Stepwise replacements in an antibody Fv against ribosome hibernation promoting factor

Target, ribosome hibernation promoting factor: MQVNISGQHVEVTQPLRDYVLEKLARVESHFDKITNVQVIMKVEKLQQKVEATLQIPGGEVVANAEHEDMYAAIDALADKLDRQLKKHKEKQQSLLQGAAAR

Starting Fv, with VH and VL each numbered sequentially: VH: QVQLQESGAEVMKPGASVKISCKATGYTFTSSYMEWMKQRPGGGLEYIGEINPKYNIPYYNEKFKGKATFTADTSSNTAYMQLSSLTSEDSAVYYCARLDGRDGYWGQGTTLTVSS VL: DIELTQSPATLSVTPGDSVSLSCRASQSVYTLLHWYQQKSHEPPRLLIKYASTRQSGIPSRFSGSGSGTDFTLSINSVETEDFGMYFCGQLSSGHLTFGGGTKLEIK

Here is the predicted structure of the unmutated complex.
């Protein structure tokens, strides 16, 4: 998995970079087919915002999160990715079995 | 102050099942994964898996699939690990942990003895 | 899985000595390596996170360095409470892995 992290008018400090990398690597370990990740951090209207675009088999997953604290925004991002990737995996398993998954 | 309080030591017969609890205090329970580790005599630490308590989504080390089952109860801020079909190889100290990169906290450990 | 190899297995030292503990990863873990101390009959506790950042409340005699595959935990002027087991761990995958440990014991 390759991860590119950038800030839009925000400095991405080494602690933030390490935190994002560890969170994304744990998400990858759960879903094993993520090849590329683009992360963008920005501040708008006193909100810390983070967006991730993940390349996976069959397409692309985009998640966004925001919080007053950037570390909390990254936590929320990881939670959204966990949920979205789990749903994607379940949908693919359902298609391979020829039946709708529950 | 963050604290992870595990349930007490267990002595079990082979073939039985056991459920170990881990109660979290001092932080928002749903904000972090809860990891589970096994430590056998001789000191090595082995990762069993983790749970996302916000969505109750467990993730297992393949070695422990079918052995361990994780659940989380957000109303009591408690994570659970059930170990099934116990053998002497399951005798160990089991830790829950919050290994979030901002902090690293471990429960006090639960000693499981499976009598042969 | 990423294998973490710690060396030496045992260090016998006198209080006041300075020591270095090694952890080598089988593939790059970047800086996502953490050091833990475990005293007898206690759970592990976090000492150093992200290779070099001391956890709050950890004495300044502990320091960490390295990146990629080679990491070092240094203890400057070992104190009697420092004896015990030291593990490195990497948290960047679903198969979290730990080194086999280094036992720091009194000479």
């Amino acid at each position: 998995m390759q991860v590119n992290i950038s800030g839009q008018h925000v400095e991405v400090t080494q602690p933030l970079r390490d935190y994002v990398l560890e969170k994304l690597a744990r998400v990858e370990s759960h879903f094993d087919k993520i090849t590329n990740v683009q992360v963008i951090m920005k501040v708008e209207k006193l909100q810390q915002k983070v967006e991730a675009t993940l390349q996976i088999p069959g397409g692309e997953v985009v998640a966004n999160a925001e919080h007053e604290d950037m570390y909390a925004a990254i936590d929320a991002l990881a939670d959204k990715l966990d949920r979205q990737l789990k749903k994607h995996k379940e949908k693919q398993q359902s298609l391979l079995q020829g039946a709708a998954a529950r | 102050q963050v604290q992870l309080q595990e349930s007490g030591a267990e002595v079990m017969k082979p073939g039985a099942s056991v459920k170990i609890s881990c109660k979290a205090t001092g932080y928002t329970f749903t904000s972090s994964y809860m990891e589970w580790m096994k430590q056998r005599p001789g000191g090595g630490l082995e990762y069993i898996g983790e749970i996302n308590p916000k969505y109750n989504i467990p993730y297992y080390n393949e070695k422990f699939k079918g052995k361990a089952t994780f659940t989380a109860d957000t109303s009591s801020n408690t994570a659970y690990m059930q170990l099934s079909s116990l053998t002497s190889e399951d005798s160990a100290v089991y830790y829950c942990a919050r290994l979030d990169g901002r902090d690293g906290y471990w429960g006090q450990g639960t000693t499981l003895t499976v009598s042969s | 899985d990423i294998e973490l190899t710690q060396s030496p297995a045992t260090l016998s030292v006198t209080p006041g000595d300075s020591v270095s503990l090694s952890c080598r990863a089988s593939q790059s873990v970047y800086t996502l390596l953490h050091w833990y101390q475990q005293k007898s009959h206690e759970p592990p506790r976090l000492l150093i996170k992200y290779a070099s950042t001391r956890q709050s409340g950890i004495p300044s005699r502990f320091s960490g360095s390295g990146s990629g595959t080679d990491f070092t935990l240094s203890i400057n002027s070992v104190e009697t409470e420092d004896f015990g087991m030291y593990f490195c761990g990497q948290l960047s995958s679903g198969h979290l892995t730990f080194g086999g440990g280094t036992k720091l014991e009194i000479k």

All structures and binding outcomes here were computed, and none was measured in an experiment.

Step 1 made the replacement VH P58I in CDR-H2, where the proline had no lasting contact with the target. It was predicted to be strongly deleterious, and the starting design remained the current lead. The variant could not be placed reliably on the target, a result the contacts did not explain.

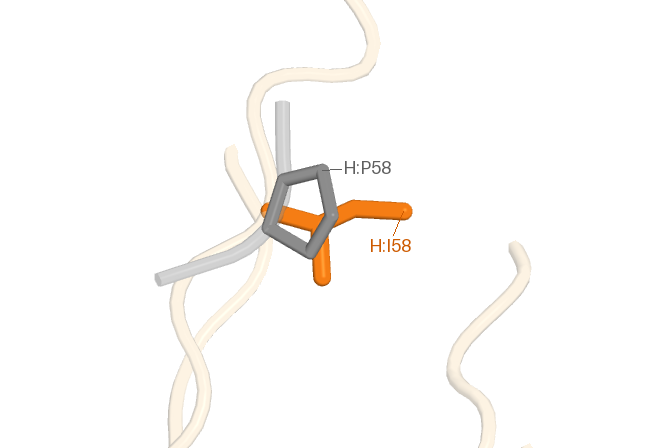
VH P58I, with the old side chain gray and the new one orange; target residues, blue in close-ups, are too distant to appear. Throughout, dashed lines are the polar contacts of just the one model drawn; only those that persist from model to model count as bonds in the text.

Step 2 combined VH K54N, Y55D and Y59S with VL S92R. VH Tyr55 had rested on target Asp79 and Arg83, and VH Tyr59 on target His30, Phe31 and Asp82, hydrogen bonding to the last. VH Lys54 and VL Ser92 had only grazed the target. The set was computed to be unfavorable. VH Asn54 and Ser59 held no contact, VL Arg92 stayed peripheral, and VH Asp55 sat near target Asp82. Lost aromatic packing and charge repulsion probably both contributed.

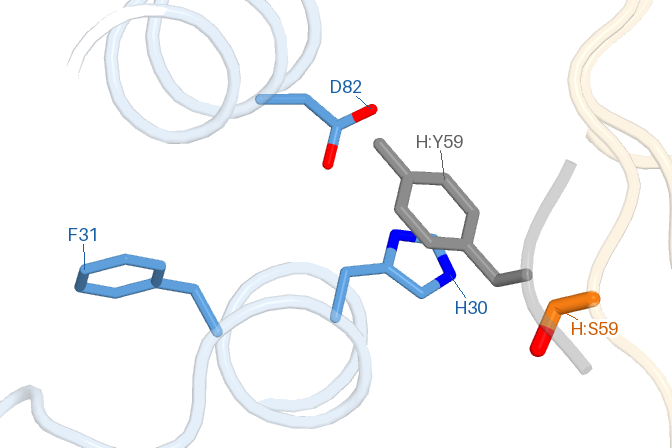
VH Y59S with target His30, Phe31 and Asp82.

In step 3, VH E50V removed a CDR-H2 glutamate that formed a salt bridge with target Arg26 and a hydrogen bond with His30. The replacement was predicted to be deleterious. Valine only brushed those residues, and VH Tyr59 lost its hold on target Asp82. A short nonpolar side chain seemed a poor partner for this basic patch.

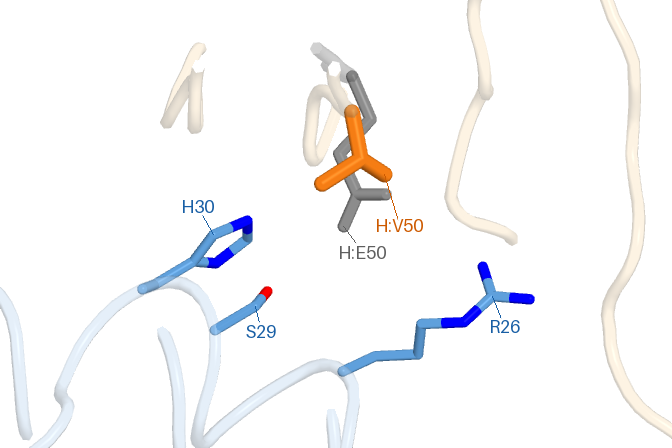
VH E50V with target Arg26, Ser29 and His30.

Step 4 tried VL G94P at a CDR-L3 glycine in faint contact with target Ser29. This was computed to be highly unfavorable. No reliable complex emerged, perhaps because proline restricted the loop's backbone or needed more room than was available.

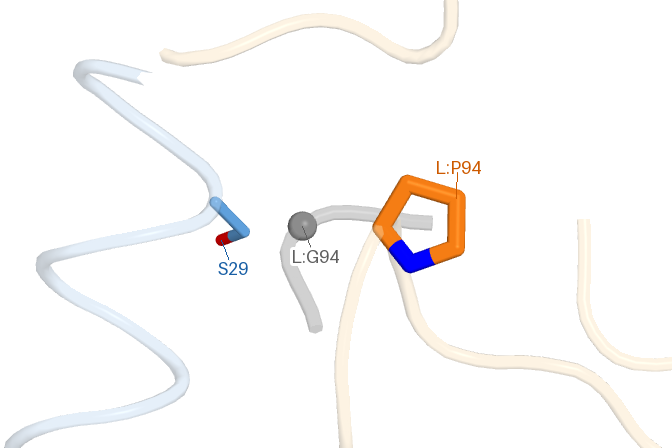
VL G94P beside target Ser29.

Step 5 brought together VH E35W, E50Y and Y55Q with VL S92V. Both glutamates had paired with target Arg26, VH Tyr55 had covered target Asp79 and Arg83, and VL Ser92 had skimmed target Ala25. The combination was predicted to be severely deleterious, with no dependable binding arrangement. Bulky aromatics in place of the arginine's acidic partners were a plausible cause, though this was not isolated.

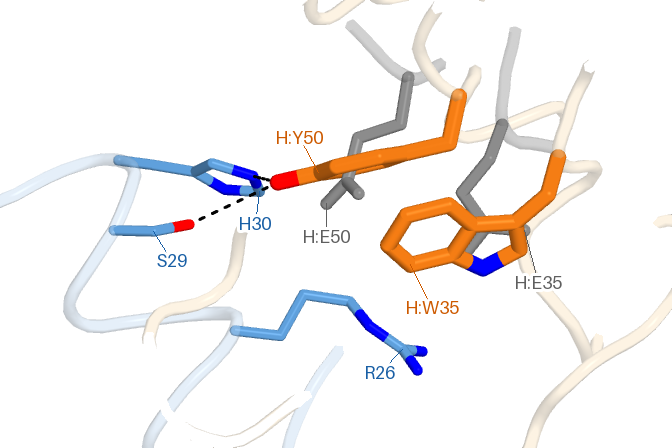
VH E50Y and E35W with target Arg26, Ser29 and His30.

Step 6, VL L91N, changed a CDR-L3 leucine lying against target Glu22. It was predicted to be neutral and was not kept. Asparagine preserved the packing and added a hydrogen bond to Glu22, but VL His34 lost its own bond to that residue and VH Tyr33 lost packing against target Asp82. The gain and losses may have cancelled.

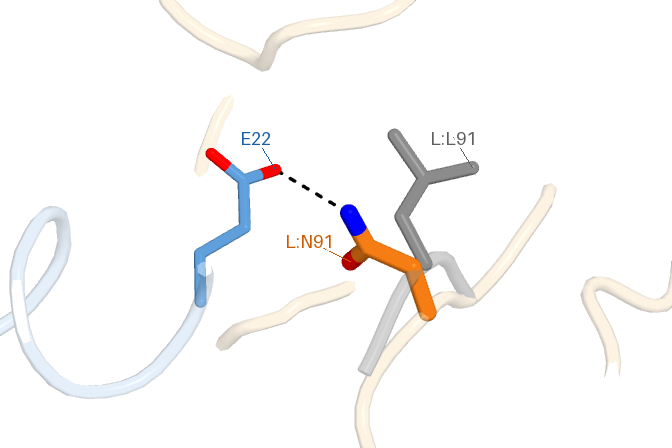
VL L91N beside target Glu22.

Step 7 introduced VH S32Y and I57L with VL T31S and S92K. VH Ser32 had made no stable contact, VH Ile57 had leaned on target Lys86, VL Thr31 had hydrogen bonded to target Asp18, and VL Ser92 had grazed target Ala25. The set was computed to be favorable and became the current lead. VH Tyr32, in CDR-H1, just reached target Asp75, while VH Leu57 and VL Lys92 kept their predecessors' partners. The Asp18 bond disappeared, as did some VH contacts with target Asp79 and Asp82, so the contacts did not readily explain the gain.

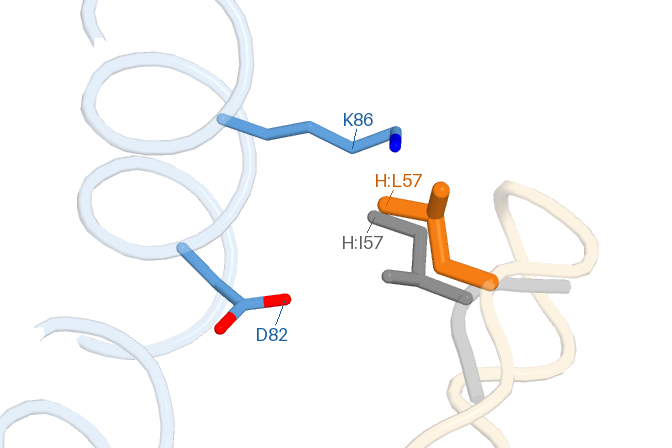
VH I57L with target Asp82 and Lys86.

Step 8 made the reversions VH Y32S and VL S31T, at positions with little or no contact, alongside VH Y33S and D100N. VH Tyr33 had lain against target Arg26 and His30 and bonded to Asp82, while VH Asp100 in CDR-H3 had formed a salt bridge with target Lys23. Together these were predicted to be deleterious. VH Ser33 and Asn100 made only glancing contacts. The lost ring and charge probably outweighed the restored bond from VL Thr31 to target Asp18 and a new salt bridge from VH Arg102 to target Asp75.

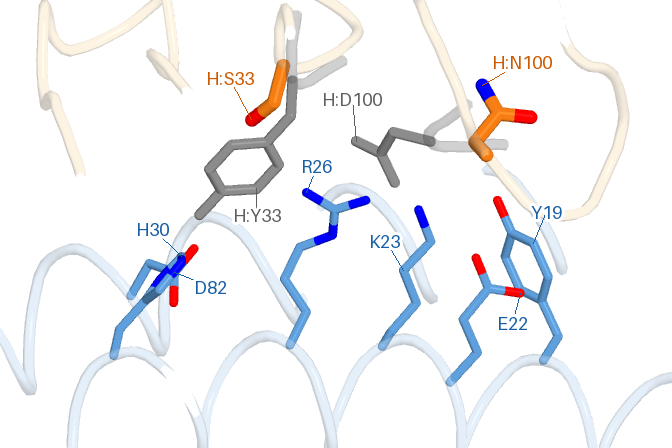
VH D100N and Y33S with target Tyr19, Glu22, Lys23, Arg26, His30 and Asp82.

In step 9, VL L32Y replaced a CDR-L1 leucine nestled against target Asp18, Leu21 and Glu22. The change was computed to be strongly unfavorable. The Fv found no convincing placement, suggesting that tyrosine was too large for this spot on the helix.

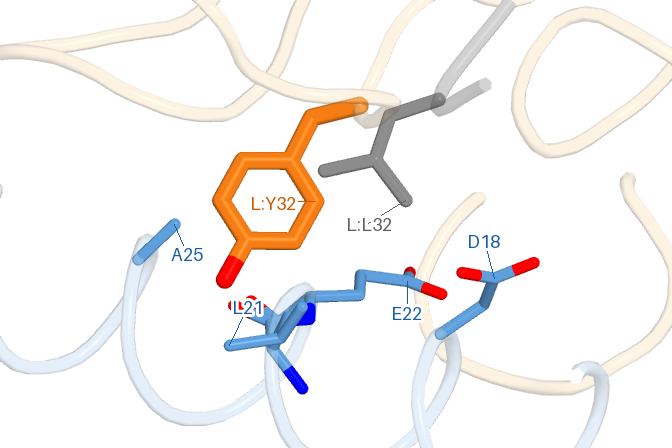
VL L32Y with target Asp18, Leu21, Glu22 and Ala25.

Step 10 combined VH E50Y, Y59N and R102Y with VL Y50N. On the target, VH Glu50 had engaged Arg26 and His30, VH Tyr59 had met His30 and Asp82, VH Arg102 had lain against Tyr19 and Tyr71, and VL Tyr50 had held Asp18 and Glu22. The set was predicted to be highly deleterious. The Fv bound differently in the model, with VH Tyr50 and Asn59 near target Glu68, and VH Tyr102 and VL Asn50 bonded to target Asp18. Removing several anchors at once had probably undone the original arrangement.

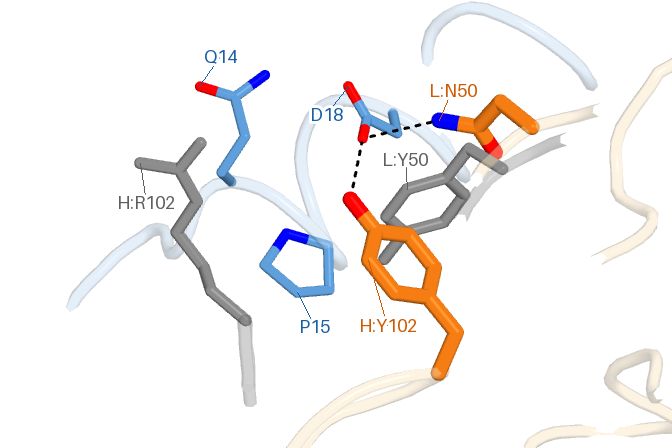
VH R102Y and VL Y50N with target Gln14, Pro15 and Asp18.

Step 11 made VH Y33T, E50Q and Y55L with VL S93D. VH Tyr33 and Glu50 had shared target Arg26 and His30, VH Tyr55 had rested on target Arg83, and VL Ser93 had skimmed target Ala25 and Ser29. This variant was computed to be very unfavorable. VH Leu55 packed against target Asp82 and Arg83, and VL Asp93 stayed marginal, but VH Thr33 and Gln50 scarcely reached Arg26. Weaker packing and charge pairing around that arginine seemed the likeliest explanation.

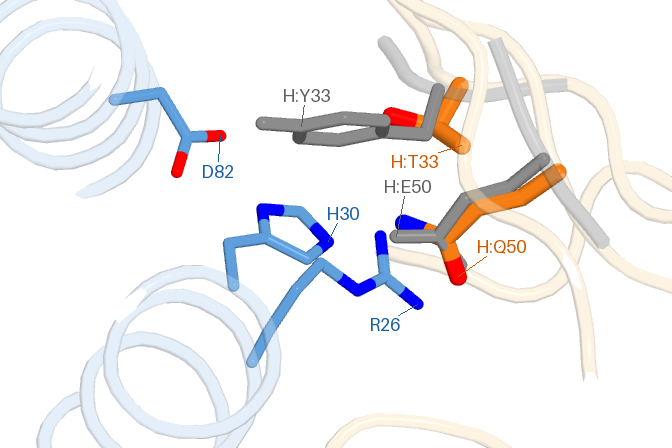
VH E50Q and Y33T with target Arg26, His30 and Asp82.

Step 12 tried VH Y55R, L57P and R102V with VL G94E. The old VH residues had contacted target Arg83, Lys86 and the Tyr19 and Tyr71 pair, respectively, and the glycine had brushed target Ala25, Arg26 and Ser29. The replacements were predicted to be strongly deleterious, leaving no trustworthy complex. A constrained CDR-H2, lost packing or crowding at the glycine site could each have been responsible.

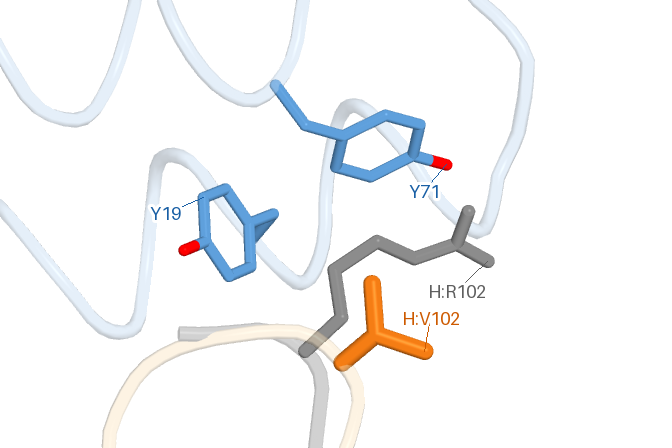
VH R102V with target Tyr19 and Tyr71.

Step 13, VH Y33F, removed the hydroxyl from the CDR-H1 tyrosine that bonded to target Asp82 and lay against Arg26 and His30. The effect was predicted to be neutral, and the current lead kept tyrosine. Phenylalanine lost the hydrogen bond but retained the packing, and VH Asp100 gained contact with target Arg26. The ring therefore appeared to matter more than the hydroxyl.

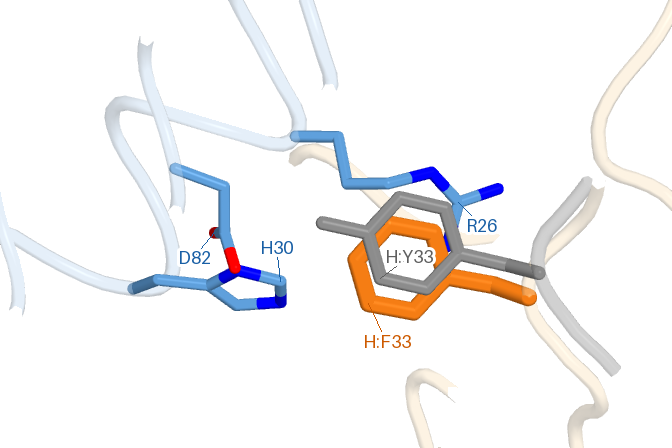
VH Y33F with target Arg26, His30 and Asp82.

Step 14 tested VH R102Y alone, at the CDR-H3 arginine resting on target Tyr19 and Tyr71. It was computed to be highly unfavorable, and no binding mode was well defined. Arginine can lay its flexible, positively charged side chain along aromatic rings, which a rigid, neutral tyrosine presumably could not reproduce.

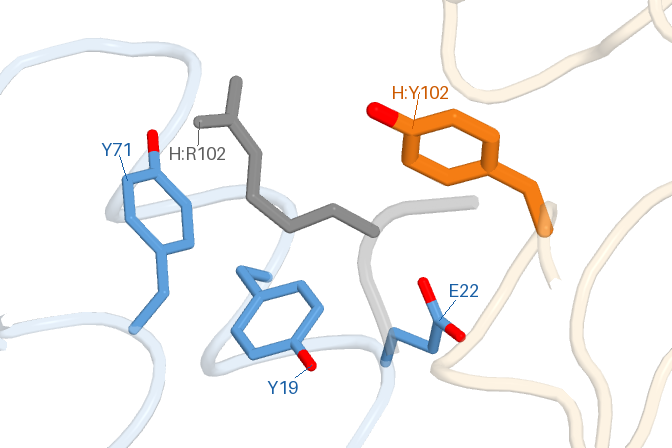
VH R102Y with target Tyr19, Glu22 and Tyr71.

Step 15 joined VH Y32K and N52L to VL L32I and Y50N. VH Tyr32 had grazed target Asp75, VH Asn52 had hydrogen bonded to target Asp79, and the VL pair had covered target Asp18, Leu21 and Glu22. The set was predicted to be severely deleterious. New salt bridges linked VH Lys32 to target Asp75 and VL Lys49 to target Glu22. However, VH Leu52 could only pack against Asp79, VL Ile32 retained only Leu21, and VL Asn50 lacked the bond to Glu22. The added charge pairs apparently could not offset the poorer fit.

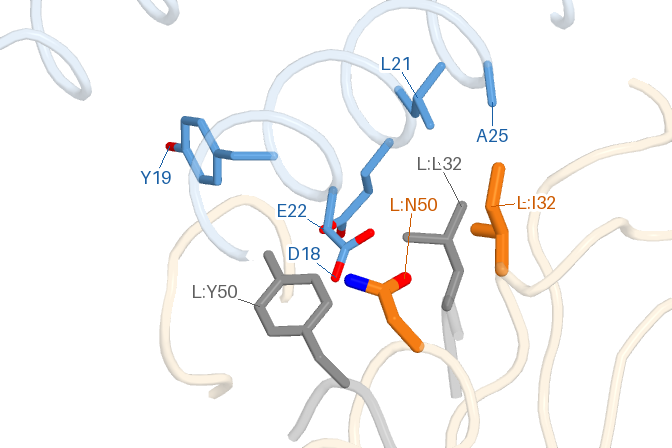
VL Y50N and L32I with target Asp18, Tyr19, Leu21, Glu22 and Ala25.

In step 16, VL G94A added a methyl group where glycine lightly met target Ala25, Arg26 and Ser29. The replacement was computed to be strongly unfavorable. As with the proline and glutamate variants, no reliable complex formed, suggesting a need for glycine's small size or backbone freedom.

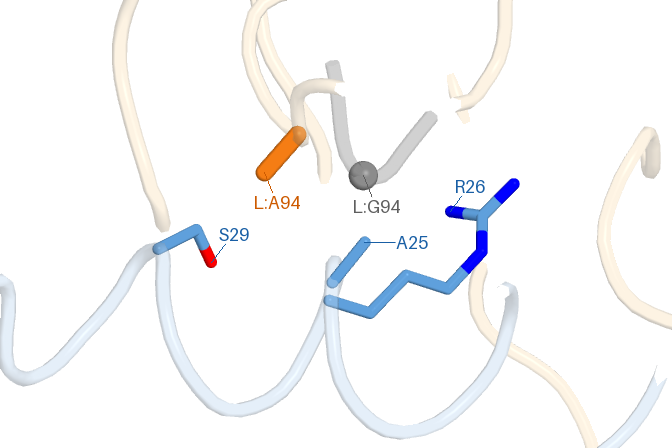
VL G94A with target Ala25, Arg26 and Ser29.

Step 17 applied VH P58I to the current lead, in which the proline again had no lasting target contact. It was predicted to be beneficial and was kept. Isoleucine made no stable contact either, but VH Tyr33 and Tyr55 regained packing against target Asp82 and Asp79, respectively, and VH Asp100 added a backbone hydrogen bond with target Lys23. An indirect adjustment of CDR-H2 was plausible. The contrast with step 1 might reflect the neighboring VH Leu57, although any replacement from step 7 could have contributed.

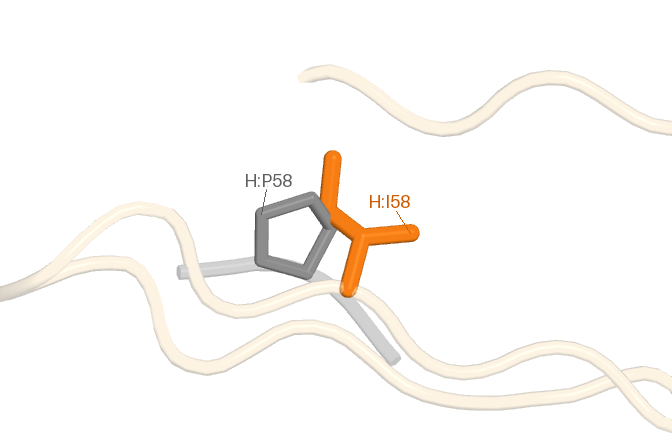
VH P58I, with no target residue near enough to be drawn.

The best design was that of step 17, carrying VH S32Y, I57L and P58I with VL T31S and S92K. It was computed to be far more favorable than the start, with a confidently predicted interface.

Final sequence: VH: QVQLQESGAEVMKPGASVKISCKATGYTFTSYYMEWMKQRPGGGLEYIGEINPKYNLIYYNEKFKGKATFTADTSSNTAYMQLSSLTSEDSAVYYCARLDGRDGYWGQGTTLTVSS VL: DIELTQSPATLSVTPGDSVSLSCRASQSVYSLLHWYQQKSHEPPRLLIKYASTRQSGIPSRFSGSGSGTDFTLSINSVETEDFGMYFCGQLKSGHLTFGGGTKLEIK

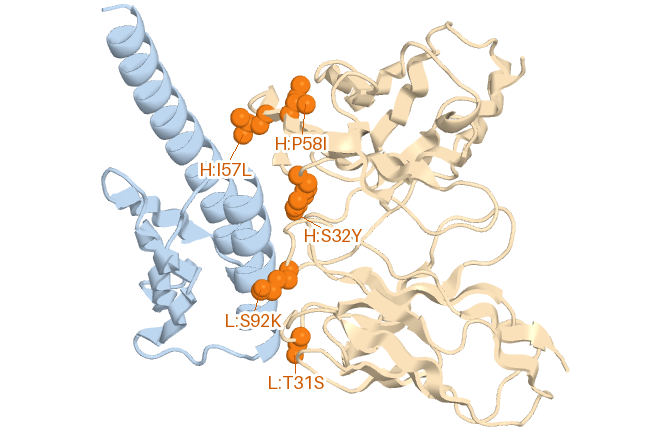
The final complex, with the target pale blue, the binder pale orange and side chains that differ from the start as orange spheres.

Overall, the predictions favored a binder that met the basic residues on the target's helices with acids: VH Glu35, Glu50 and Asp100 around target Arg26, with VH Asp100 also pairing with target Lys23. They favored an aromatic ring at VH 33, either tyrosine or phenylalanine, against target Arg26 and His30, and arginine at VH 102 against target Tyr19 and Tyr71. Leucine was preferred at VL 32, beside target Leu21 and Glu22, and glycine at VL 94, whereas VL 91 tolerated leucine or asparagine.

Other preferences rested on grouped replacements and the final model, and were less certain. These were tyrosines at VH 32, 55 and 59 and VL 50, facing target Asp75, Asp79, His30 and Glu22, respectively, along with VH Lys54 at target Asp79 and VH Leu57 at target Lys86. The predictions argued against removing the acids around target Arg26, trading interface aromatics for small polar residues, placing an acid near target Asp82, or adding bulk at VL 32 or 94. They favored isoleucine at VH 58 in only one of two backgrounds, so a residue outside the interface had to be judged together with the rest of the sequence.